The target was a bacterial lipoyl-binding domain-containing protein, possibly a single domain of it, with the sequence: MPSLGETVDEGKVVKWLKKVGDEIKEGDILCEVETDKTAAEIPSTVNGKLTEIIAQEGDTIPVGGKIATVE

Its site spanned several strands and their adjoining loops. The binder was a 122-residue nanobody that began as: QVQLVESGGGVVQAGGSLRLSCAASGSVSGIIEMAWYRQAPGNVRRLVAAINSSGSSINYEDSVRGRFTISRDNAENTVSLQMNSLKPEDTAIYYCNVLHVSRYDGGLYYSWGQGTQVTVSS

Co-folded model of the target and the binder:
Amino acid sequence: MPSLGETVDEGKVVKWLKKVGDEIKEGDILCEVETDKTAAEIPSTVNGKLTEIIAQEGDTIPVGGKIATVE
Amino acid sequence: QVQLVESGGGVVQAGGSLRLSCAASGSVSGIIEMAWYRQAPGNVRRLVAAINSSGSSINYEDSVRGRFTISRDNAENTVSLQMNSLKPEDTAIYYCNVLHVSRYDGGLYYSWGQGTQVTVSS
Repeated sequence: MPSLGETVDEGKVVKWLKKVGDEIKEGDILCEVETDKTAAEIPSTVNGKLTEIIAQEGDTIPVGGKIATVE
Repeated sequence: QVQLVESGGGVVQAGGSLRLSCAASGSVSGIIEMAWYRQAPGNVRRLVAAINSSGSSINYEDSVRGRFTISRDNAENTVSLQMNSLKPEDTAIYYCNVLHVSRYDGGLYYSWGQGTQVTVSS
């Protein structure tokens, strides 16, 4: 199945609003990103603890790219 | 998975108006950006308008600015495109698109609708 998951930059992390170790509730804004279309905000879709930030500030996130781990 | 269903397309005279609607279902809590694209015959699919989830960031293609208005209803997970002062060159298949975060792997993904035809006759 073809996807739009090419290596082209789909979003750039502008600012993290949480730190590793923070308790996260569903709906909390984790970071701000800039896409080629809008300035967007990435929410958590789960509750848990933020254990890893994978996409750091200034990083680009490809389609399908994981940004963080919440446990 | 986010599923998208467009509606509101049709045939209209130049100068007329149409309102397109796109209803999102499935894993909708992770939607961060919704957009309308269009594809005229023989052309590539092109952005028409985009809106972030809060409504604070909106972008329009220059040729539709002032004529088209994108809006979203987060309670119903719906994005709409009000199209006024339609011209024959607006004739295209219009596609709804979302960028969303998967709750399973935390990745960013696009989902596309099947499209709705808009035909503007002169």

All structures and binding effects described here were inferred by computation, and none was observed experimentally. Numbering is sequential along each chain rather than by an antibody scheme. Substitutions were made in the binder, and each variant was compared with the parent sequence, the best design up to that point.

Initially, binder E33 in CDR1 formed a salt bridge with target K37 and hydrogen bonds with T35 and T38. Framework and CDR2 residues also gathered around K37, while CDR3 reached target T45 and the stretch from I61 to G64.

Introducing G to T at position 107, in CDR3, was predicted to weaken binding. The glycine had only grazed target G64 and G65. Threonine packed against both and K66, but binder Y109 lost contact with G64. A β-branched residue may have constrained the loop unfavorably in this background.

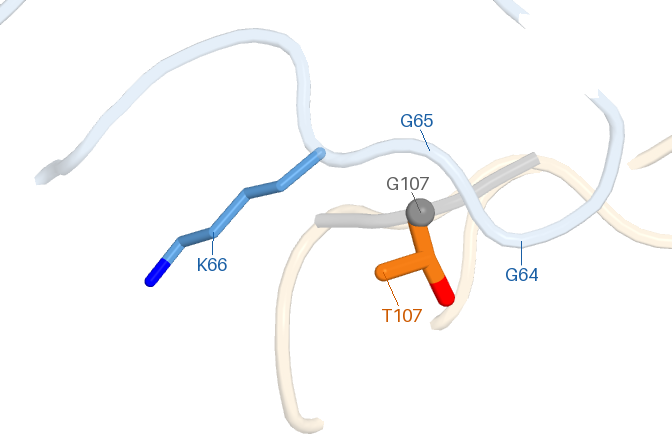
G to T at position 107 beside target G64, G65 and K66, with the old side chain gray, the new one orange and target residues blue. Here and below, any dashes link polar atoms that lie close in one sampled model; the text follows the consensus of the predictions, so the two can differ.

With G to L at position 107, predicted affinity was maintained. Leucine also lay against target G64, G65 and K66, and binder S29 gained a hydrogen bond to E26. Packing on target I42, P43 and G64 was lost elsewhere, so gains and losses may have cancelled. The parent was retained.

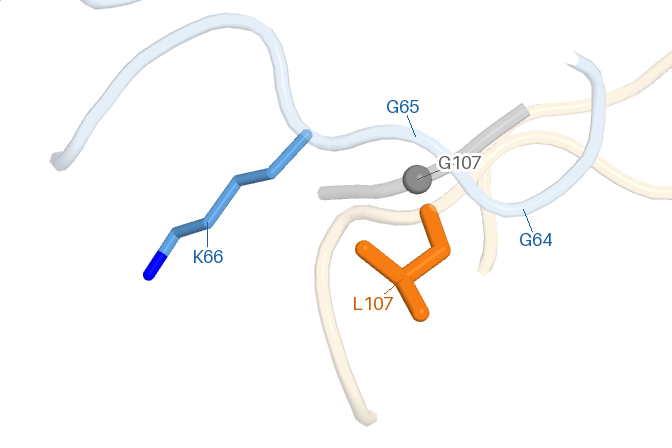
G to L at position 107 beside target G64, G65 and K66.

The variant with L to D at position 108 was predicted to be a far weaker binder than its parent. This CDR3 leucine had rested on target I42 and I61 and made a backbone hydrogen bond with G64. With aspartate, no reliable binding arrangement emerged, plausibly because placing a carboxylate against hydrophobic side chains is costly.

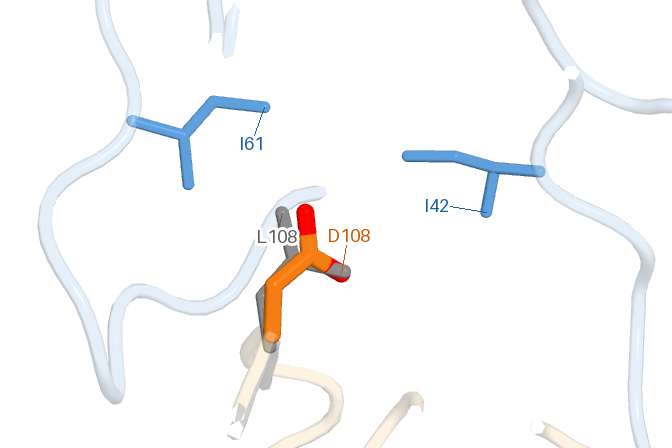
L to D at position 108, overlaid on the earlier design's pose, with target I42 and I61.

Substituting G to L at position 106 raised predicted affinity. The CDR3 glycine had skimmed target G65, K66 and I67, whereas leucine packed on V70 and formed a backbone hydrogen bond with I67. Binder S29 and S102 gained hydrogen bonds to target E26 and T45, respectively, although some packing on P43 and T45 was lost. A hydrophobic anchor probably helped seat the loop. This variant became the parent sequence.

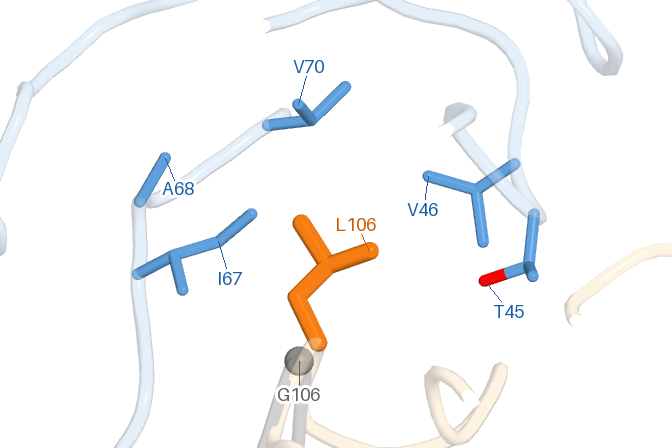
G to L at position 106 with target T45, V46, I67, A68 and V70.

For L to D at position 106, the computed result was far worse than for the new parent. Aspartate lay against target K66, giving up the V70 contact and the I67 backbone bond, and binder S102 lost its bond to T45. The nonpolar patch appeared to reject a charged side chain.

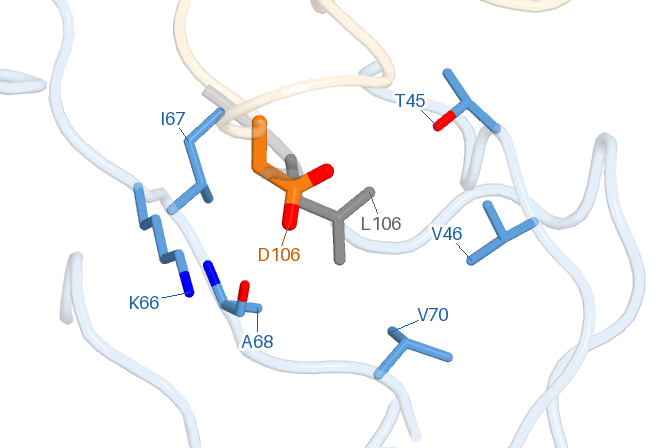
L to D at position 106 with target K66, I67, A68 and V70.

Y to F at position 109, in CDR3, was expected to have little effect on affinity. Both rings packed on target G64, suggesting that the hydroxyl was dispensable. A salt bridge between binder R103 and target E26 disappeared without evident cost. The tyrosine was kept.

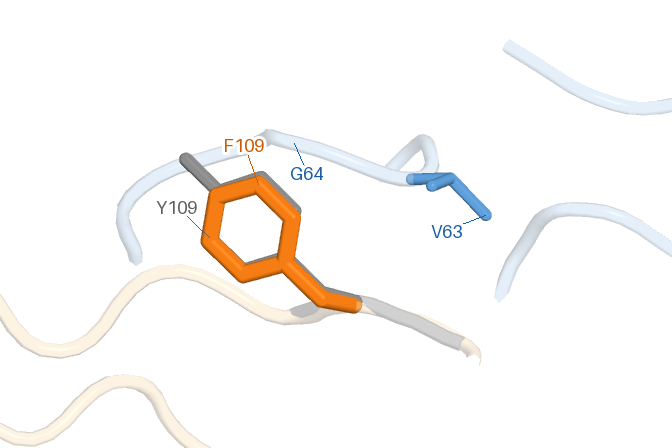
Y to F at position 109 beside target V63 and G64.

When L to V at position 106 was introduced, modelled binding weakened. Valine preserved the backbone bond with target I67 but packed on A68 instead of V70, and binder L108 lost contact with I42. Hydrophobicity alone seemed insufficient, and leucine's longer reach probably mattered.

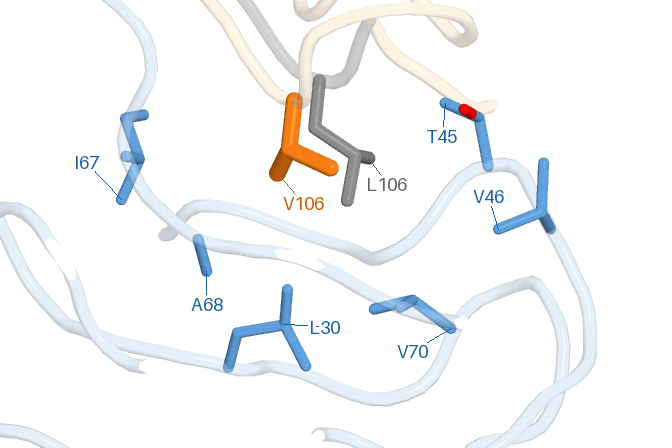
L to V at position 106 with target L30, I67, A68 and V70.

With S to R at position 29 and N to I at position 52, predicted affinity fell sharply. In CDR1, arginine replaced serine's hydrogen bond to target E26 with a salt bridge. In CDR2, isoleucine packed on target T38 but could not reproduce asparagine's hydrogen bond to the A39 backbone. Binder E33 also lost its bonds to T35 and the T38 backbone. Disruption of this polar network was a plausible cause, but neither substitution was tested alone.

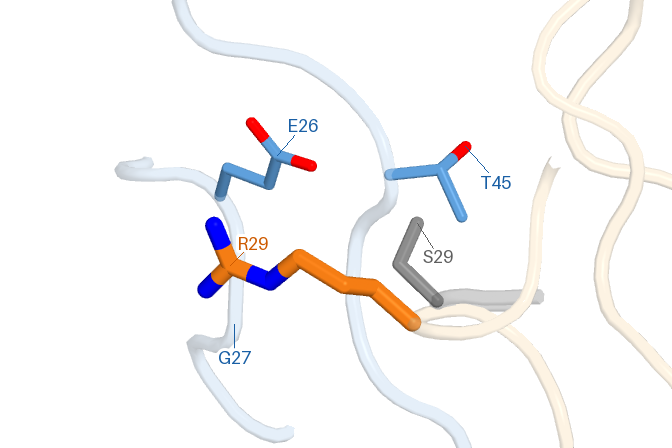
S to R at position 29 with target E26, G27 and T45.

Relative to the parent, the variant with E to H at position 33 was modelled as a much weaker binder. Histidine still touched target K37 and hydrogen-bonded to T38, but the K37 salt bridge and the bonds to T35 and the T38 backbone were gone. A mostly neutral ring apparently could not replace a carboxylate that both paired with the lysine and accepted hydrogen bonds.

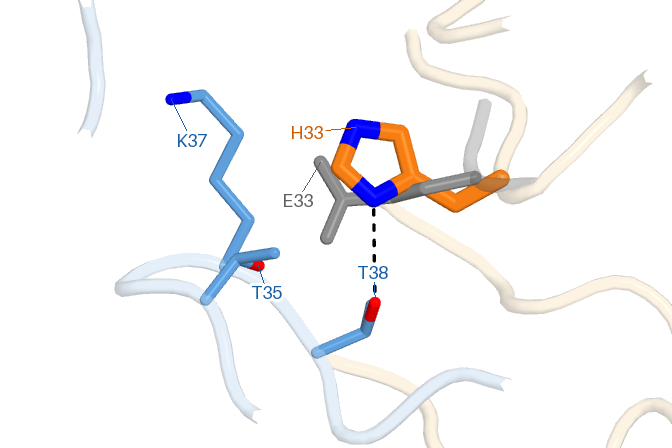
E to H at position 33 with target T35, K37 and T38.

The substitution Y to Q at position 109 spared predicted affinity. Glutamine made no persistent target contact, implying that tyrosine's packing on target G64 had contributed little. The parent was unchanged.

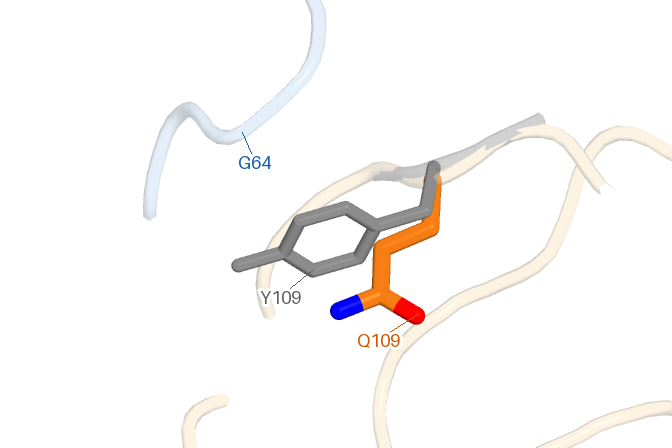
Y to Q at position 109 near target G64.

Y to W at position 110, in CDR3, gave a poorer binding prediction than the parent. Tyrosine had hydrogen-bonded to target K37 and packed on V63. Tryptophan kept the V63 contact and added D9 and E10, but lost the K37 bond. The bulkier ring may have fitted poorly beside these acidic residues.

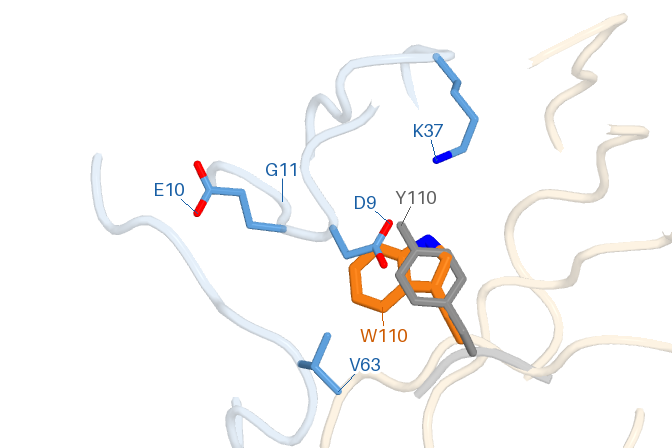
Y to W at position 110 with target D9, E10, K37 and V63.

I to R at position 32, in CDR1, brought a large predicted loss of affinity. Isoleucine had packed on target I42. Arginine touched I42 and P43 and hydrogen-bonded to the E41 backbone, but binder S29, E33 and N52 lost contacts with target E26, T35 and A40, respectively. The long, charged side chain probably suited this nonpolar surface poorly and unsettled its neighbors.

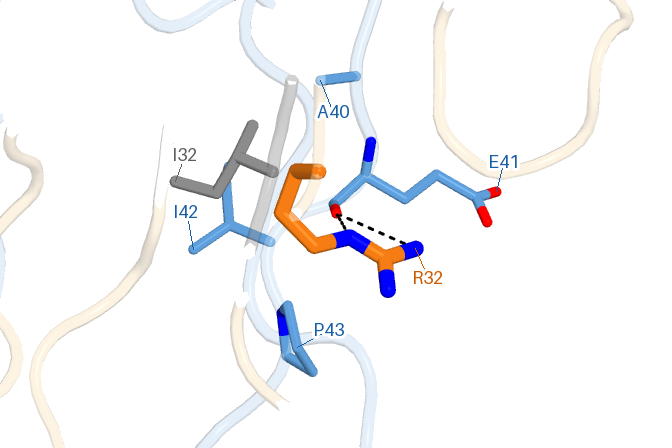
I to R at position 32 with target A40, E41, I42 and P43.

On introducing Y to N at position 109, binding was expected to stay about the same. Asparagine only brushed target V63 and G64, which again suggested that packing at this position mattered little. It was not carried forward.

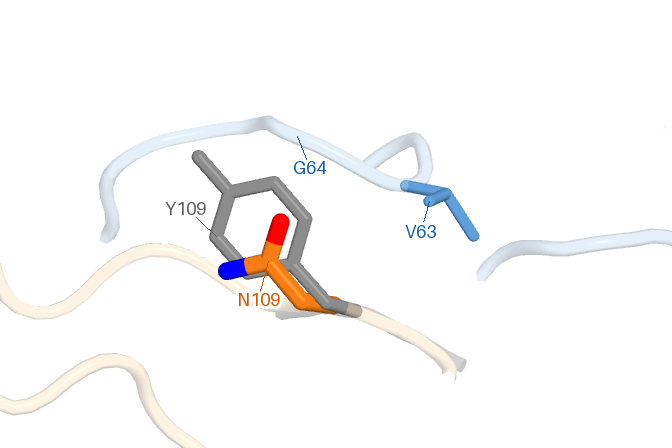
Y to N at position 109 near target V63 and G64.

With Y to E at position 110, computed affinity increased. Glutamate gave up tyrosine's hydrogen bond to target K37 and lay against D9, a like charge that would ordinarily repel it. Binder I32 gained packing on target A40 and P43, and V101 replaced L108 against I42. The local contacts did not explain the gain. This variant became the parent sequence.

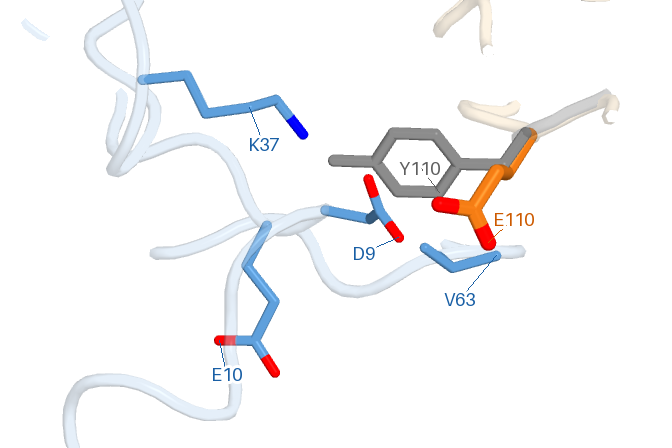
Y to E at position 110 with target D9, E10, K37 and V63.

The variant combining L to K at position 106 with G to W at position 107 was predicted to bind far more weakly than this parent. Lysine lost leucine's packing on target S44 and V70 and its backbone bond with I67, making only glancing contacts. Tryptophan lay on target G65, which glycine had scarcely reached, and binder V101 and S102 lost contacts with T45. The outcome echoed that of aspartate at 106, although the bulky tryptophan could also have contributed.

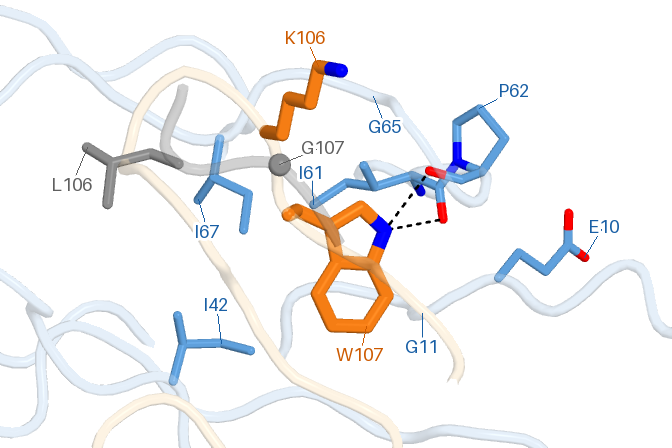
L to K at position 106 and G to W at position 107, with the old binder overlaid on the new pose, near target I42, I61, G65 and I67.

Substituting L to M at position 108 preserved modelled affinity. Methionine retained the packing on target I61 and the backbone bonds with G64 and G65, and additionally touched E10. Unlike aspartate, another sizeable hydrophobic residue appeared able to fill this role. Leucine was retained.

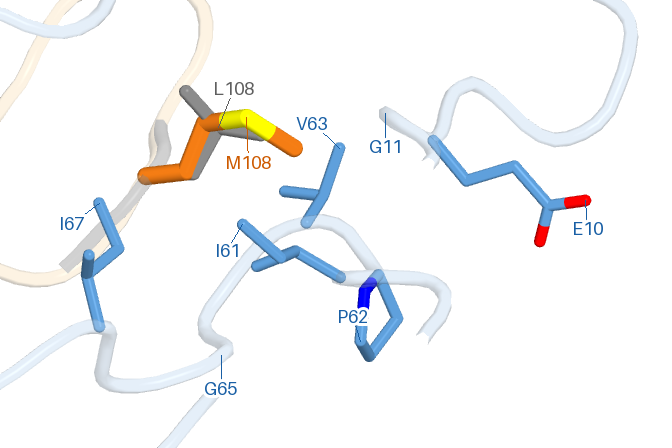
L to M at position 108 with target E10, I61, V63 and G65.

For I to K at position 51, in CDR2, predicted binding was equivalent to the parent's. Both residues lay at the margin of contact with target T38, so the added charge probably had little to act on. It was not adopted.

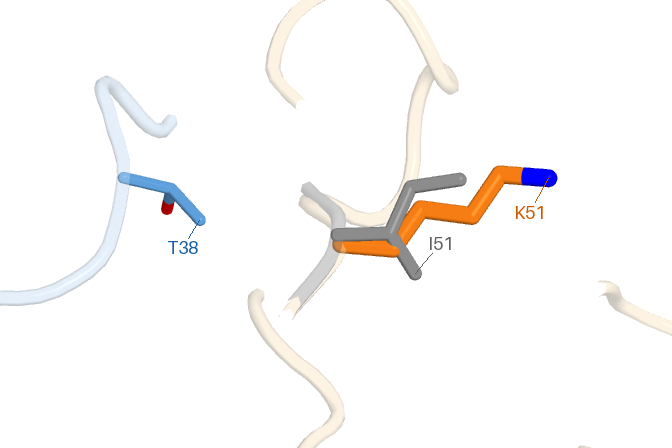
I to K at position 51 near target T38.

S to G at position 102 together with G to T at position 107 produced a predicted affinity gain. In CDR3, G102 kept the backbone bond to target T45, and T107 packed on G64. Binder L106 extended its packing to target L30 and V46, and V101 shifted from I42 to P43, while I32 lost its A40 and P43 contacts. T107 alone had been unfavorable in the starting design, so the gain could have reflected glycine's flexibility, the changed background or the combination. Both substitutions entered the parent sequence.

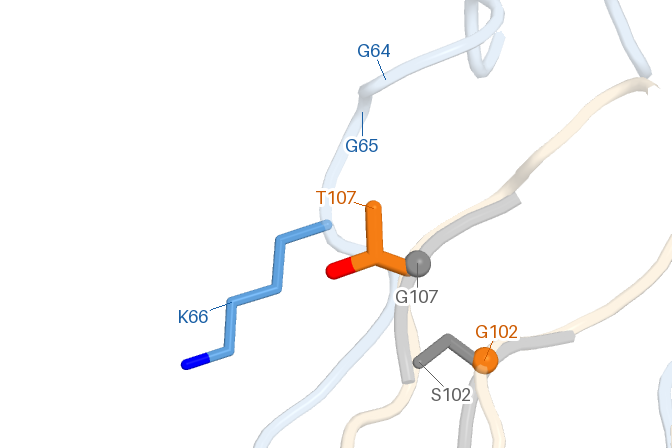
G to T at position 107 and S to G at position 102, with target G64, G65 and K66.

When G to L at position 30 and V to H at position 101 were introduced together, predicted binding weakened greatly. In CDR1, leucine packed on target T45, which glycine had hardly touched. In CDR3, histidine kept valine's contacts with target P43 and T45, adding I42 and a hydrogen bond to the P43 backbone. However, binder S29 lost its bond to target E26, and L106 lost packing on S44 and V46. Added bulk near T45 may have displaced the loops, though the substitutions' effects could not be separated.

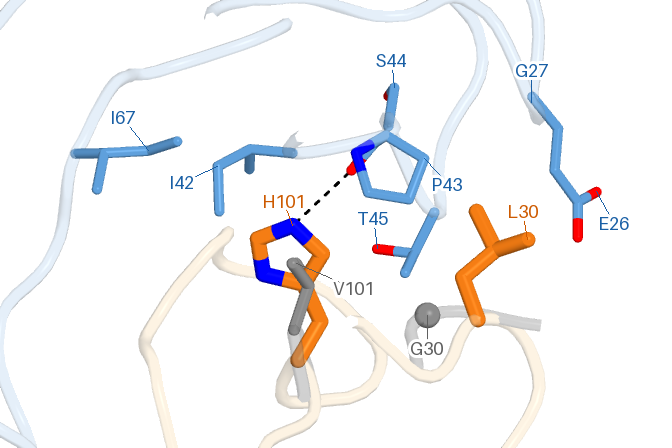
G to L at position 30 and V to H at position 101 with target E26, I42, P43 and T45.

The best design overall carried S to G at position 102, G to L at position 106, G to T at position 107 and Y to E at position 110. It had a confidently modelled interface and was predicted to bind far better than the starting design. Its sequence was: QVQLVESGGGVVQAGGSLRLSCAASGSVSGIIEMAWYRQAPGNVRRLVAAINSSGSSINYEDSVRGRFTISRDNAENTVSLQMNSLKPEDTAIYYCNVLHVGRYDLTLYESWGQGTQVTVSS

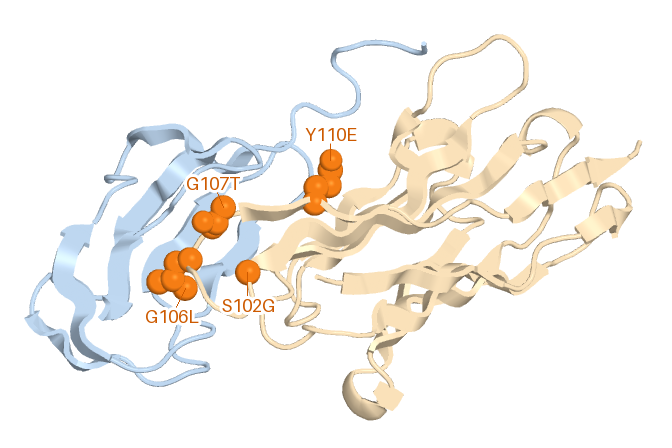
The final complex, with the target pale blue, the binder pale orange and side chains that differ from the start shown as orange spheres.

Overall, the predictions favored a polar network around target K37, flanked by hydrophobic anchors. Binder position 33 needed its glutamate to engage target T35, K37 and T38, while N52, S57 and N59 hydrogen-bonded to the adjacent target backbone. The preferred anchors were leucine at 106, against target L30, V46, A68 and V70, leucine or methionine at 108, against I61, and isoleucine at 32, against I42. Backbone bonds from CDR3 to target T45, G64, G65 and I67 completed the interface. Glutamate was preferred to tyrosine or tryptophan at binder position 110, for unclear reasons, and G102 with T107 was favored as a pair, whereas positions 51 and 109 tolerated the substitutions tried. The predictions argued against charged residues at binder positions 32, 106 and 108, a shorter side chain at 106, loss of the carboxylate at 33, and enlarging positions 30 and 101 together, even where such changes added contacts.